# Side-chain swaps in a minibinder against TrkA

The target is the potassium transporter protein TrkA from Verrucomicrobiae: MKFCIIGLGTFGTHLARQLARDGHEVVAVDNNPAHIHALKDEIEYLILADCTDLNAFHEIPVDACDAVILAIGEDFEASLSVAGNLQQLGAKRIISRIINPLHGRLLKLLKIDELMIPEAMAAAWLTRSLKSPDLIDSLDLGGGYEIAQVLAPPAFVGKTLQDVGLRSKYDLNLVTIAKGRGTTALSSTRQSISKVLGIPLPDRVFESDDILVLFGYGKDVRRMMRDHNVG

The starting design is an 81-residue minibinder: SAAEEAARRFRLLIRRLRDDSGGGSASIELLSSSESESGSLRFRQRFRSRSTGRTFFVVVIQRADDDNDDAVRELFRRVLN

Backbone model:
Amino acid sequence: MKFCIIGLGTFGTHLARQLARDGHEVVAVDNNPAHIHALKDEIEYLILADCTDLNAFHEIPVDACDAVILAIGEDFEASLSVAGNLQQLGAKRIISRIINPLHGRLLKLLKIDELMIPEAMAAAWLTRSLKSPDLIDSLDLGGGYEIAQVLAPPAFVGKTLQDVGLRSKYDLNLVTIAKGRGTTALSSTRQSISKVLGIPLPDRVFESDDILVLFGYGKDVRRMMRDHNVG
Amino acid sequence: SAAEEAARRFRLLIRRLRDDSGGGSASIELLSSSESESGSLRFRQRFRSRSTGRTFFVVVIQRADDDNDDAVRELFRRVLN
């Protein structure tokens, strides 16, 4: 896929690197020479430009990009000006970070609905991790449902899947069991799952290094963890 | 001025790209440079990273404004020399 990233502060730089490492074409744009220089060994297409000027886009085929990410983090007026330029040029998909609530509302008036606040997303993730120390990671599926990766509670060790009653007591489905280094949720960048064990049988005995992959309501996951997290 | 600030930013970038090997091993070669003949002032540079062997492009785009076009072009050309 082809992506254009406008604004190469901390978020934009990390995003550009990750998309490029995943094998996507990346055009990285910023008006700060230091930000351009930082990416010289990782990004093939670097543009030093002020994108509030519509002419900056002569070298950026925004209508051919699968998405344009507006990652400007401090100057919301510049961000709005660039958003208007992207729409004028027929960008297929515009994803923008929000700098403040007014900026977000103005972007919505421009009919840009794919909005993010990276700091709020990170804070929400960290809050869940702090509330649930044995929660390794979770995927929100909407409607209160999630897929959660949790360390097997000590009380489960030596018991079978049938014995612990995940479905009957907690309305949780054990999707699979995985192995890896047990890591805190604070180390999400160091995913330590090394092996997925497939579909668990009812007579499978839990081990102390098991990572449980659970589906259900998030409240039920936390209730199960709370019931078994003694001390 | 805006043009002078843009030329300063370009000079800093080019200096960093050229001087990167002076403090370390990563050498960057300027392979070619060209100017656009159309409206906006566009300065395309093609570089090669010695550390990765990859080529990359840096395109500098500056607003072309009417009264000072030749002076702005000269500012950017001096950066390359």

The site considered here includes a target helix bearing Pro33, His37 and Lys40, a strand from Tyr45 to Ala49, and a helix bearing Asn55 and Glu59. All structures and binding effects are computed, not measured. Every swap is made in the binder, on the baseline, meaning the best design so far.

## 1. Positions 16, 28 and 44

The first candidate changes Arg16 to Glu in helix 1, Ile28 to Tyr in strand 1 and Arg44 to His in strand 2. Their original contacts are unknown because the starting design cannot be placed reliably. The candidate is inferior by the score. It too lacks a dependable placement, so contacts offer no explanation.

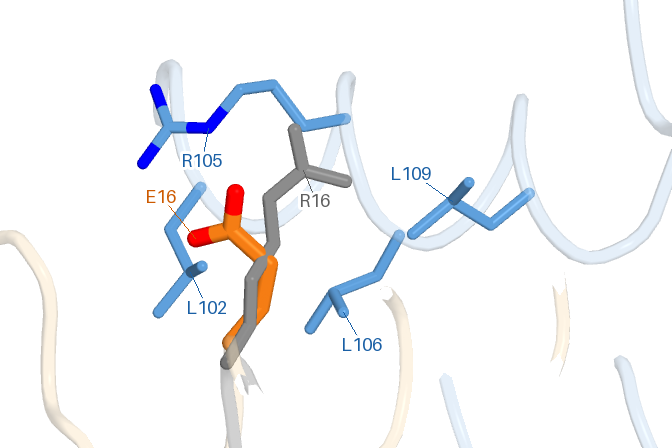
Arg16 to Glu, overlaid near target Leu102, Arg105, Leu106 and Leu109, with the old side chain gray, the new orange and the target blue. Throughout, dashed lines are the polar contacts of just the one model drawn; the text counts only contacts that most of the models share.

## 2. Positions 57 and 81

Still on the unplaced starting design, the swaps are Phe57 to His in strand 3 and Asn81 to Ser at the terminus. They are predicted to strengthen binding, and this candidate becomes the baseline. His57 pairs its backbone with target Glu44 and Leu46 and lies against Tyr45. Its side chain also hydrogen-bonds to the Glu44 backbone, which phenylalanine cannot do. Ser81 makes no lasting contact, so His57 is the likelier contributor, though neither is tested alone.

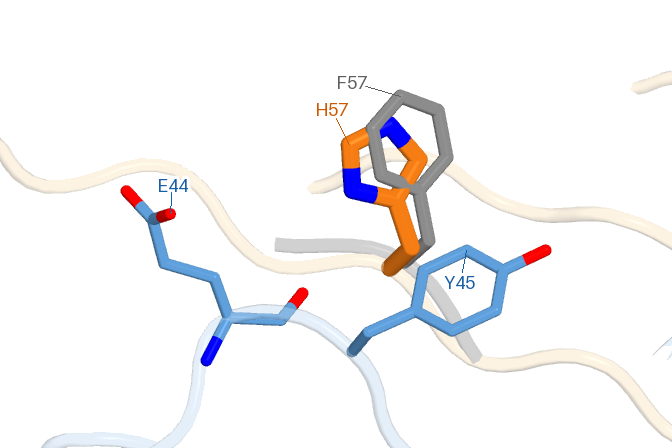
Phe57 to His beside target Glu44 and Tyr45.

## 3. Positions 17 and 52

Next come Leu17 to Ala and Thr52 to Ile. Leu17 rests against target His37 and Lys40, and the loop residue Thr52 meets target Asp41. The pair is expected to hurt badly. The binding mode dissolves, perhaps because alanine covers less surface or isoleucine suits an acidic neighbor poorly.

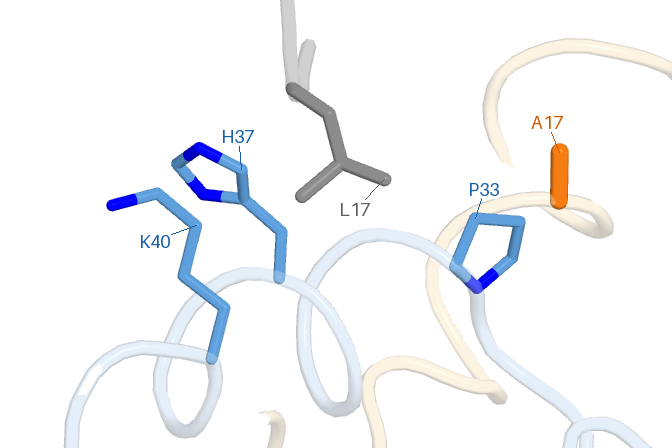
Leu17 to Ala, overlaid near target Pro33, His37 and Lys40.

## 4. Positions 38 and 61

This candidate combines Ser38 to Phe, in a loop, with Ile61 to Met, in strand 3. The Ser38 backbone hydrogen-bonds to target His58, while Ile61 pairs with target Leu48 and touches Ala49, Ala56 and Glu59. Predicted binding is essentially unchanged, and the baseline stays. Phe38 leans on His58, while Met61 keeps only the two alanines, so gains and losses may cancel.

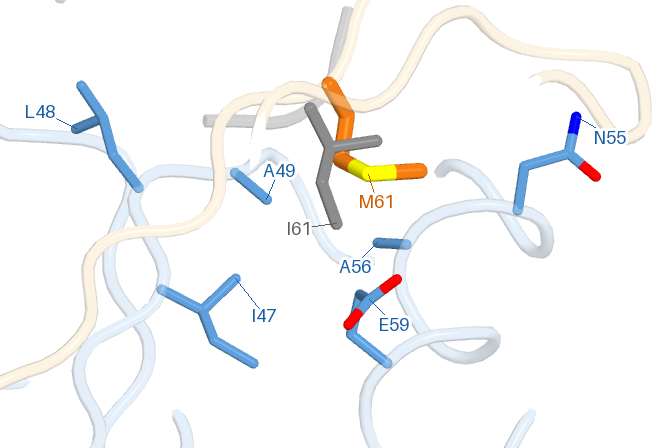
Ile61 to Met among target Ile47, Leu48, Ala49, Asn55, Ala56 and Glu59.

## 5. Positions 58 and 60

Strand 3 receives Val58 to Ile and Val60 to Phe. Val58 grazes target Leu46, and Val60 contacts target Leu48. The candidate is level by the score and is not kept. Ile58 reaches target Ile36 and Leu46, and Phe60 retains Leu48, but helix 1 loses contacts, possibly offsetting the added bulk.

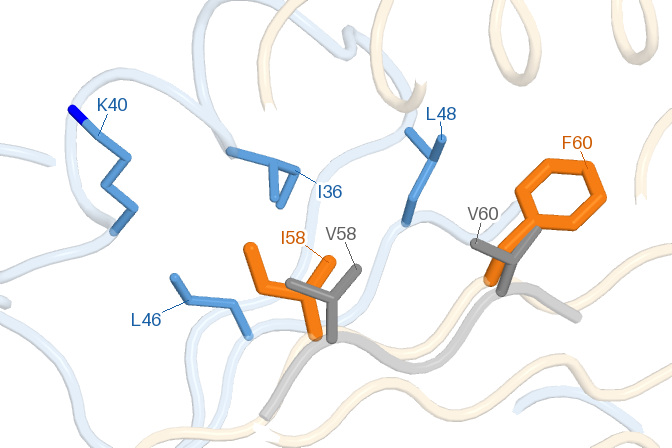
Val58 to Ile and Val60 to Phe near target Ile36, Lys40, Leu46 and Leu48.

## 6. Positions 13 and 16

Helix 1 takes Leu13 to Ala and Arg16 to Lys. Leu13 covers target Pro33, Ile36 and His37; Arg16 touches target Ala34 and His37. Affinity is expected to fall sharply. No reliable placement remains, plausibly because alanine uncovers a nonpolar patch, although lysine may also fit less well.

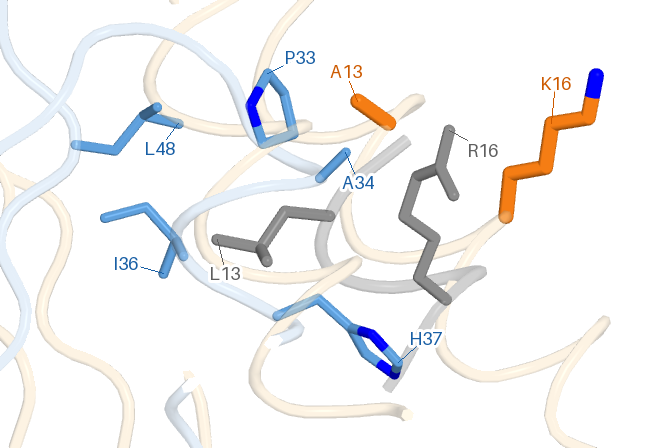
Leu13 to Ala and Arg16 to Lys, overlaid near target Pro33, Ala34, Ile36, His37 and Leu48.

## 7. Positions 9 and 44

Here the swaps are Arg9 to Glu and Arg44 to Trp. Arg9 lies against target Pro33, and Arg44 forms a salt bridge with target Glu59. By the score, the result is far inferior. Its placement becomes uncertain, and losing the salt bridge, which tryptophan cannot make, is one possible cause.

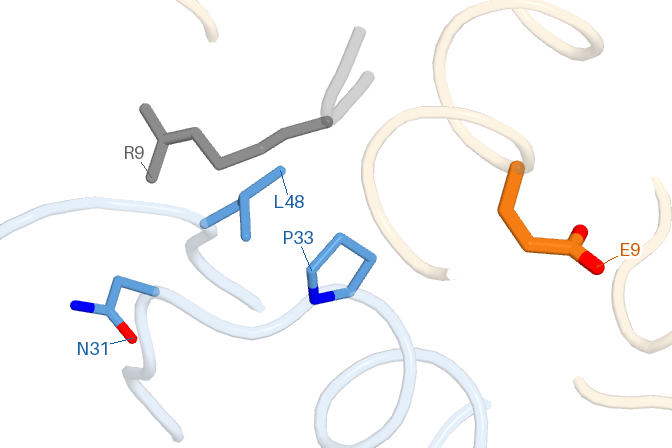
Arg9 to Glu, overlaid near target Asn31, Pro33 and Leu48.

## 8. Positions 40 and 49

Strand 2 receives Ser40 to Ile and Ser49 to Leu. Ser40 brushes target Asn55, and Ser49 hydrogen-bonds to target Asp41. These swaps are expected to enhance affinity and are carried forward. Ile40 sits against target Asn55 and His58, Leu49 against Lys40 and Asp41, and binder Arg54 gains a hydrogen bond to the Asp41 backbone. The added nonpolar contact probably outweighs the lost hydrogen bonds, including those to His58.

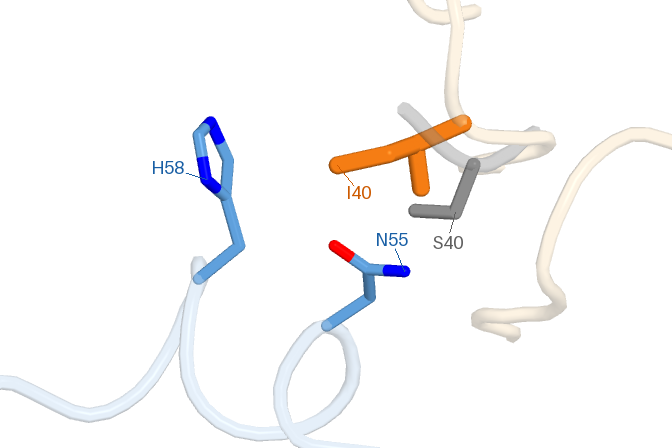
Ser40 to Ile beside target Asn55 and His58.

## 9. Positions 13 and 49

The swaps Leu13 to Val and Leu49 to Val alter the residues covering target Pro33, Ile36 and His37, and target Lys40 and Asp41, respectively. They are predicted to weaken binding greatly. The complex is no longer well defined, suggesting that valine is too short at one or both sites.

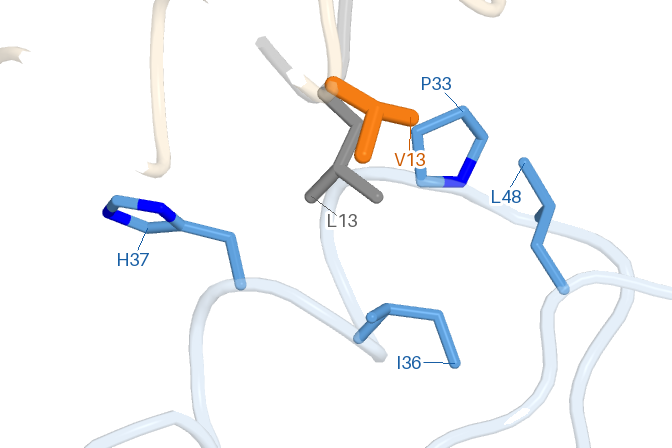
Leu13 to Val near target Pro33, Ile36, His37 and Leu48.

## 10. Positions 49 and 63

Leu49 to Asp accompanies Arg63 to Met. Leu49 contacts target Lys40 and Asp41, while Arg63, in strand 3, skims target Asp53 and Asn55. The combination is expected to hurt severely. It has no settled placement; Asp49 may repel Asp41, and Met63 removes a positive charge near Asp53.

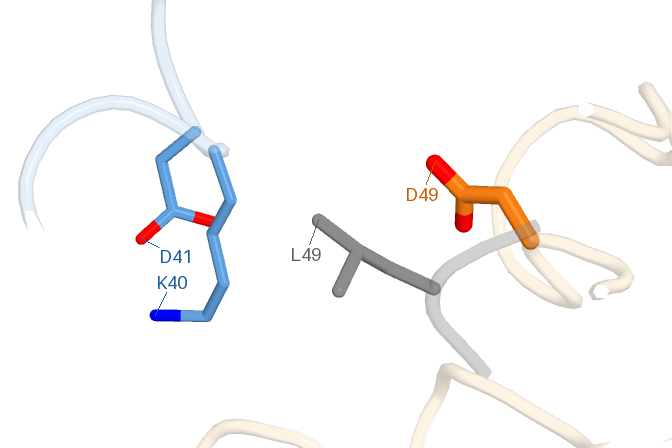
Leu49 to Asp, overlaid near target Lys40 and Asp41.

## 11. Positions 12, 13 and 60

This candidate carries Leu12 to Ala, Leu13 to Phe and Val60 to Glu. Both leucines touch target Pro33, Leu13 also reaches Ile36 and His37, and Val60 meets target Leu48. It is markedly inferior by the score. No dependable binding mode emerges. A charge against Leu48 is a likely liability, but the helix swaps may also contribute.

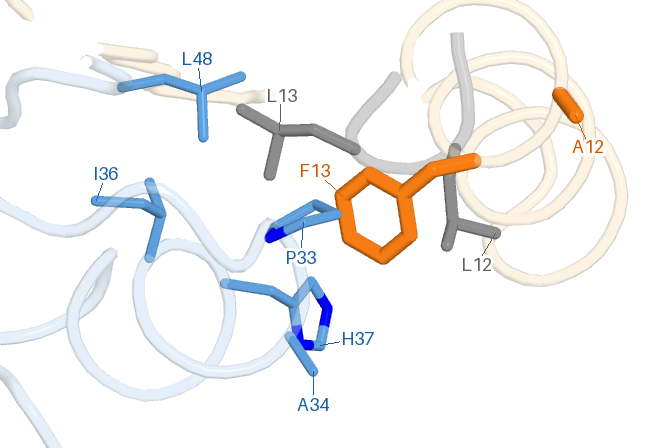
Leu13 to Phe and Leu12 to Ala, overlaid near target Pro33, Ala34, Ile36, His37 and Leu48.

## 12. Positions 16 and 20

Helix 1 takes Arg16 to Thr and Asp20 to Asn. Arg16 touches target Ala34 and His37, while Asp20 hydrogen-bonds to His37 and forms a salt bridge with target Lys40. Much weaker binding is predicted. The placement is lost, perhaps because threonine lacks arginine's reach and asparagine lacks aspartate's charge.

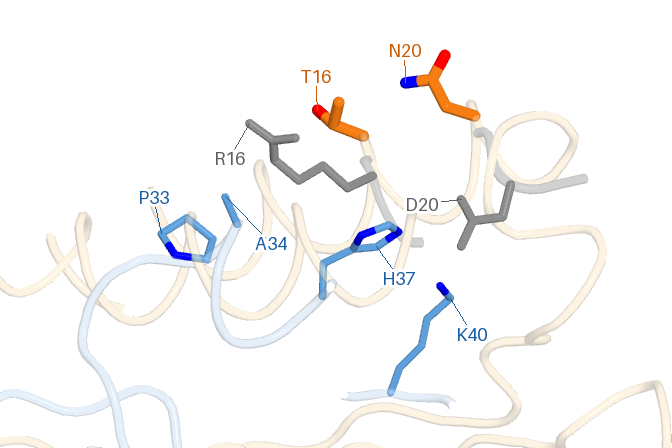
Arg16 to Thr and Asp20 to Asn, overlaid near target Pro33, Ala34, His37 and Lys40.

## 13. Positions 13 and 56

Leu13 to Ile joins Phe56 to Leu. Leu13 covers target Pro33, Ile36 and His37, and Phe56, in strand 3, lies across target Lys40 and Glu44. The swaps are expected to reduce affinity substantially. The binder cannot be placed reliably, so side-chain shape seems to matter even when the chemistry stays nonpolar.

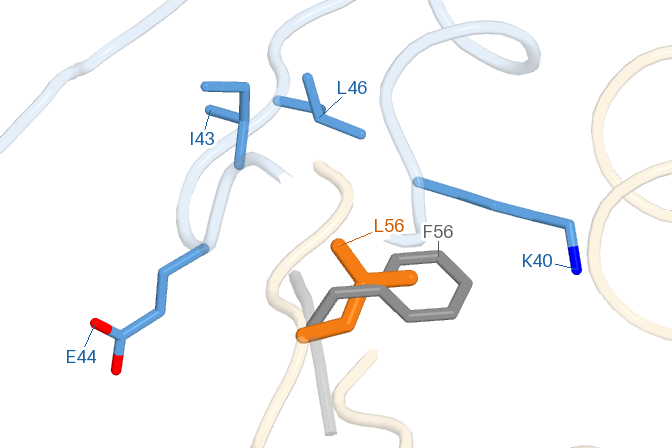
Phe56 to Leu near target Lys40, Ile43, Glu44 and Leu46.

## 14. Positions 28, 47 and 55

Each strand gains a valine: Ile28 to Val, Phe47 to Val and Thr55 to Val. Only Thr55 touches the target, lightly, at Glu44. The candidate is far superior by the score and becomes the baseline. The valines add no contacts, but the binder shifts: helix 1 leaves target Pro33, while binder Ser38, Ile40 and Arg54 gain target Asn55, Ala56 and Glu42, respectively. The effect is probably indirect, perhaps through the binder's own folding, since valine favors strands.

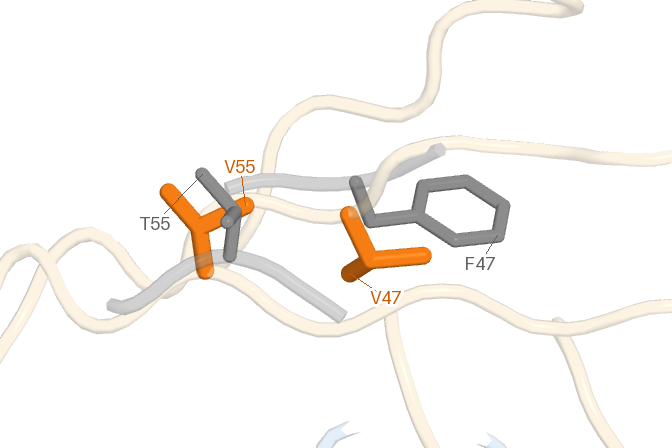
Thr55 to Val and Phe47 to Val, with no target residue close enough to draw.

## 15. Positions 25 and 79

The swaps are Ser25 to Ala, in a loop clear of the target, and Val79 to Leu, in helix 2, where valine just reaches target His37. They are expected to help, and both are kept. Leu79 contacts target His37 and Lys40, binder Leu75 gains target Leu48, and Arg54 bonds to the target Ile43 backbone. Ala25 stays clear, making leucine's longer reach the likelier cause.

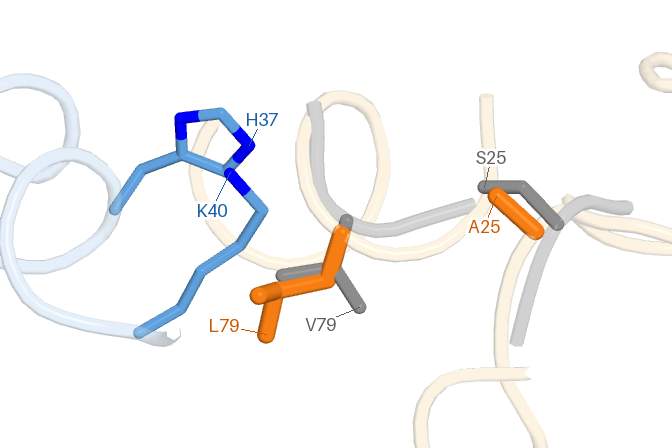
Val79 to Leu and Ser25 to Ala, with target His37 and Lys40.

## 16. Positions 49 and 56

Leu49 to Ala is paired with Phe56 to Leu. Both original residues contact target Lys40, and Phe56 also meets Glu44 and Leu46. This candidate is predicted to bind far more weakly and is dropped. Ala49 loses contact, Leu56 no longer reaches Leu46, and binder Arg54 loses two hydrogen bonds to the target backbone. The smaller side chains probably loosen the fit around Lys40.

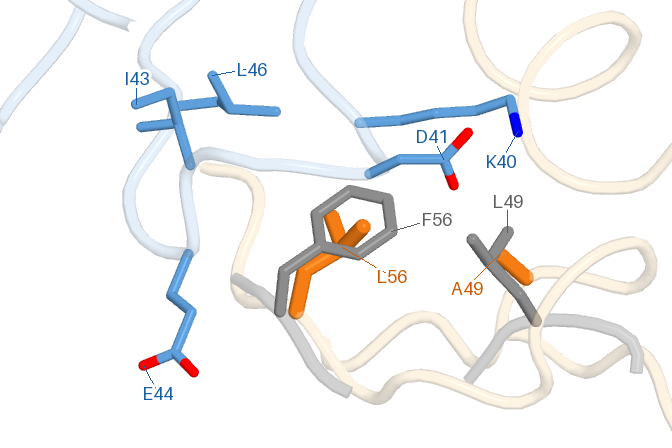
Phe56 to Leu and Leu49 to Ala near target Lys40, Asp41, Ile43, Glu44 and Leu46.

## The best design and what the target favors

Candidate 15 is best overall, far superior to the start by the score and with a confidently modelled interface: SAAEEAARRFRLLIRRLRDDSGGGAASVELLSSSESESGILRFRQRVRLRSTGRVFHVVVIQRADDDNDDAVRELFRRLLS

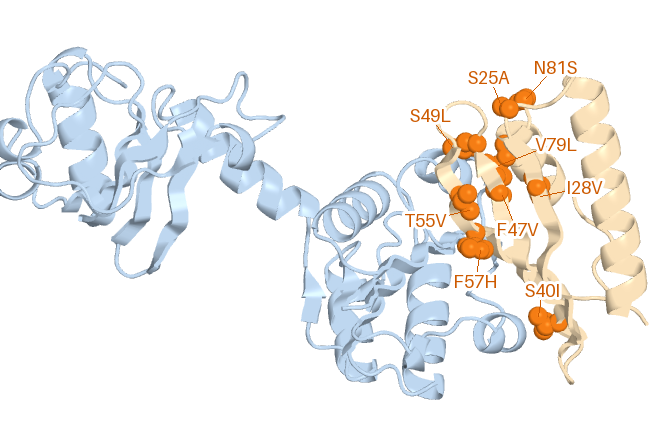
The final complex, with the target pale blue, the binder pale orange and side chains that differ from the start as orange spheres.

The predictions favor a strand paired along the target's own, with binder His57, Val59 and Ile61 making backbone hydrogen bonds to target Glu44, Leu46 and Leu48. Sizable nonpolar side chains surround it: binder Ile40 against target Asn55, Ala56 and Glu59, and binder Leu49, Phe56 and Leu79 around target Lys40. The target patch of Pro33, Ile36 and His37 also appears to need nonpolar cover, supplied first by binder Leu13 and finally by Leu75. Polar support comes from binder Arg54, bonded to the target backbone at Lys40, Asp41 and Ile43, and binder Arg63, paired with target Asp53.

The predictions disfavor shrinking binder positions 49 and 56, placing acids at 49 or 60, and removing charges that complement the target. Because swaps are always tested in combination, each of these single-position preferences remains an inference.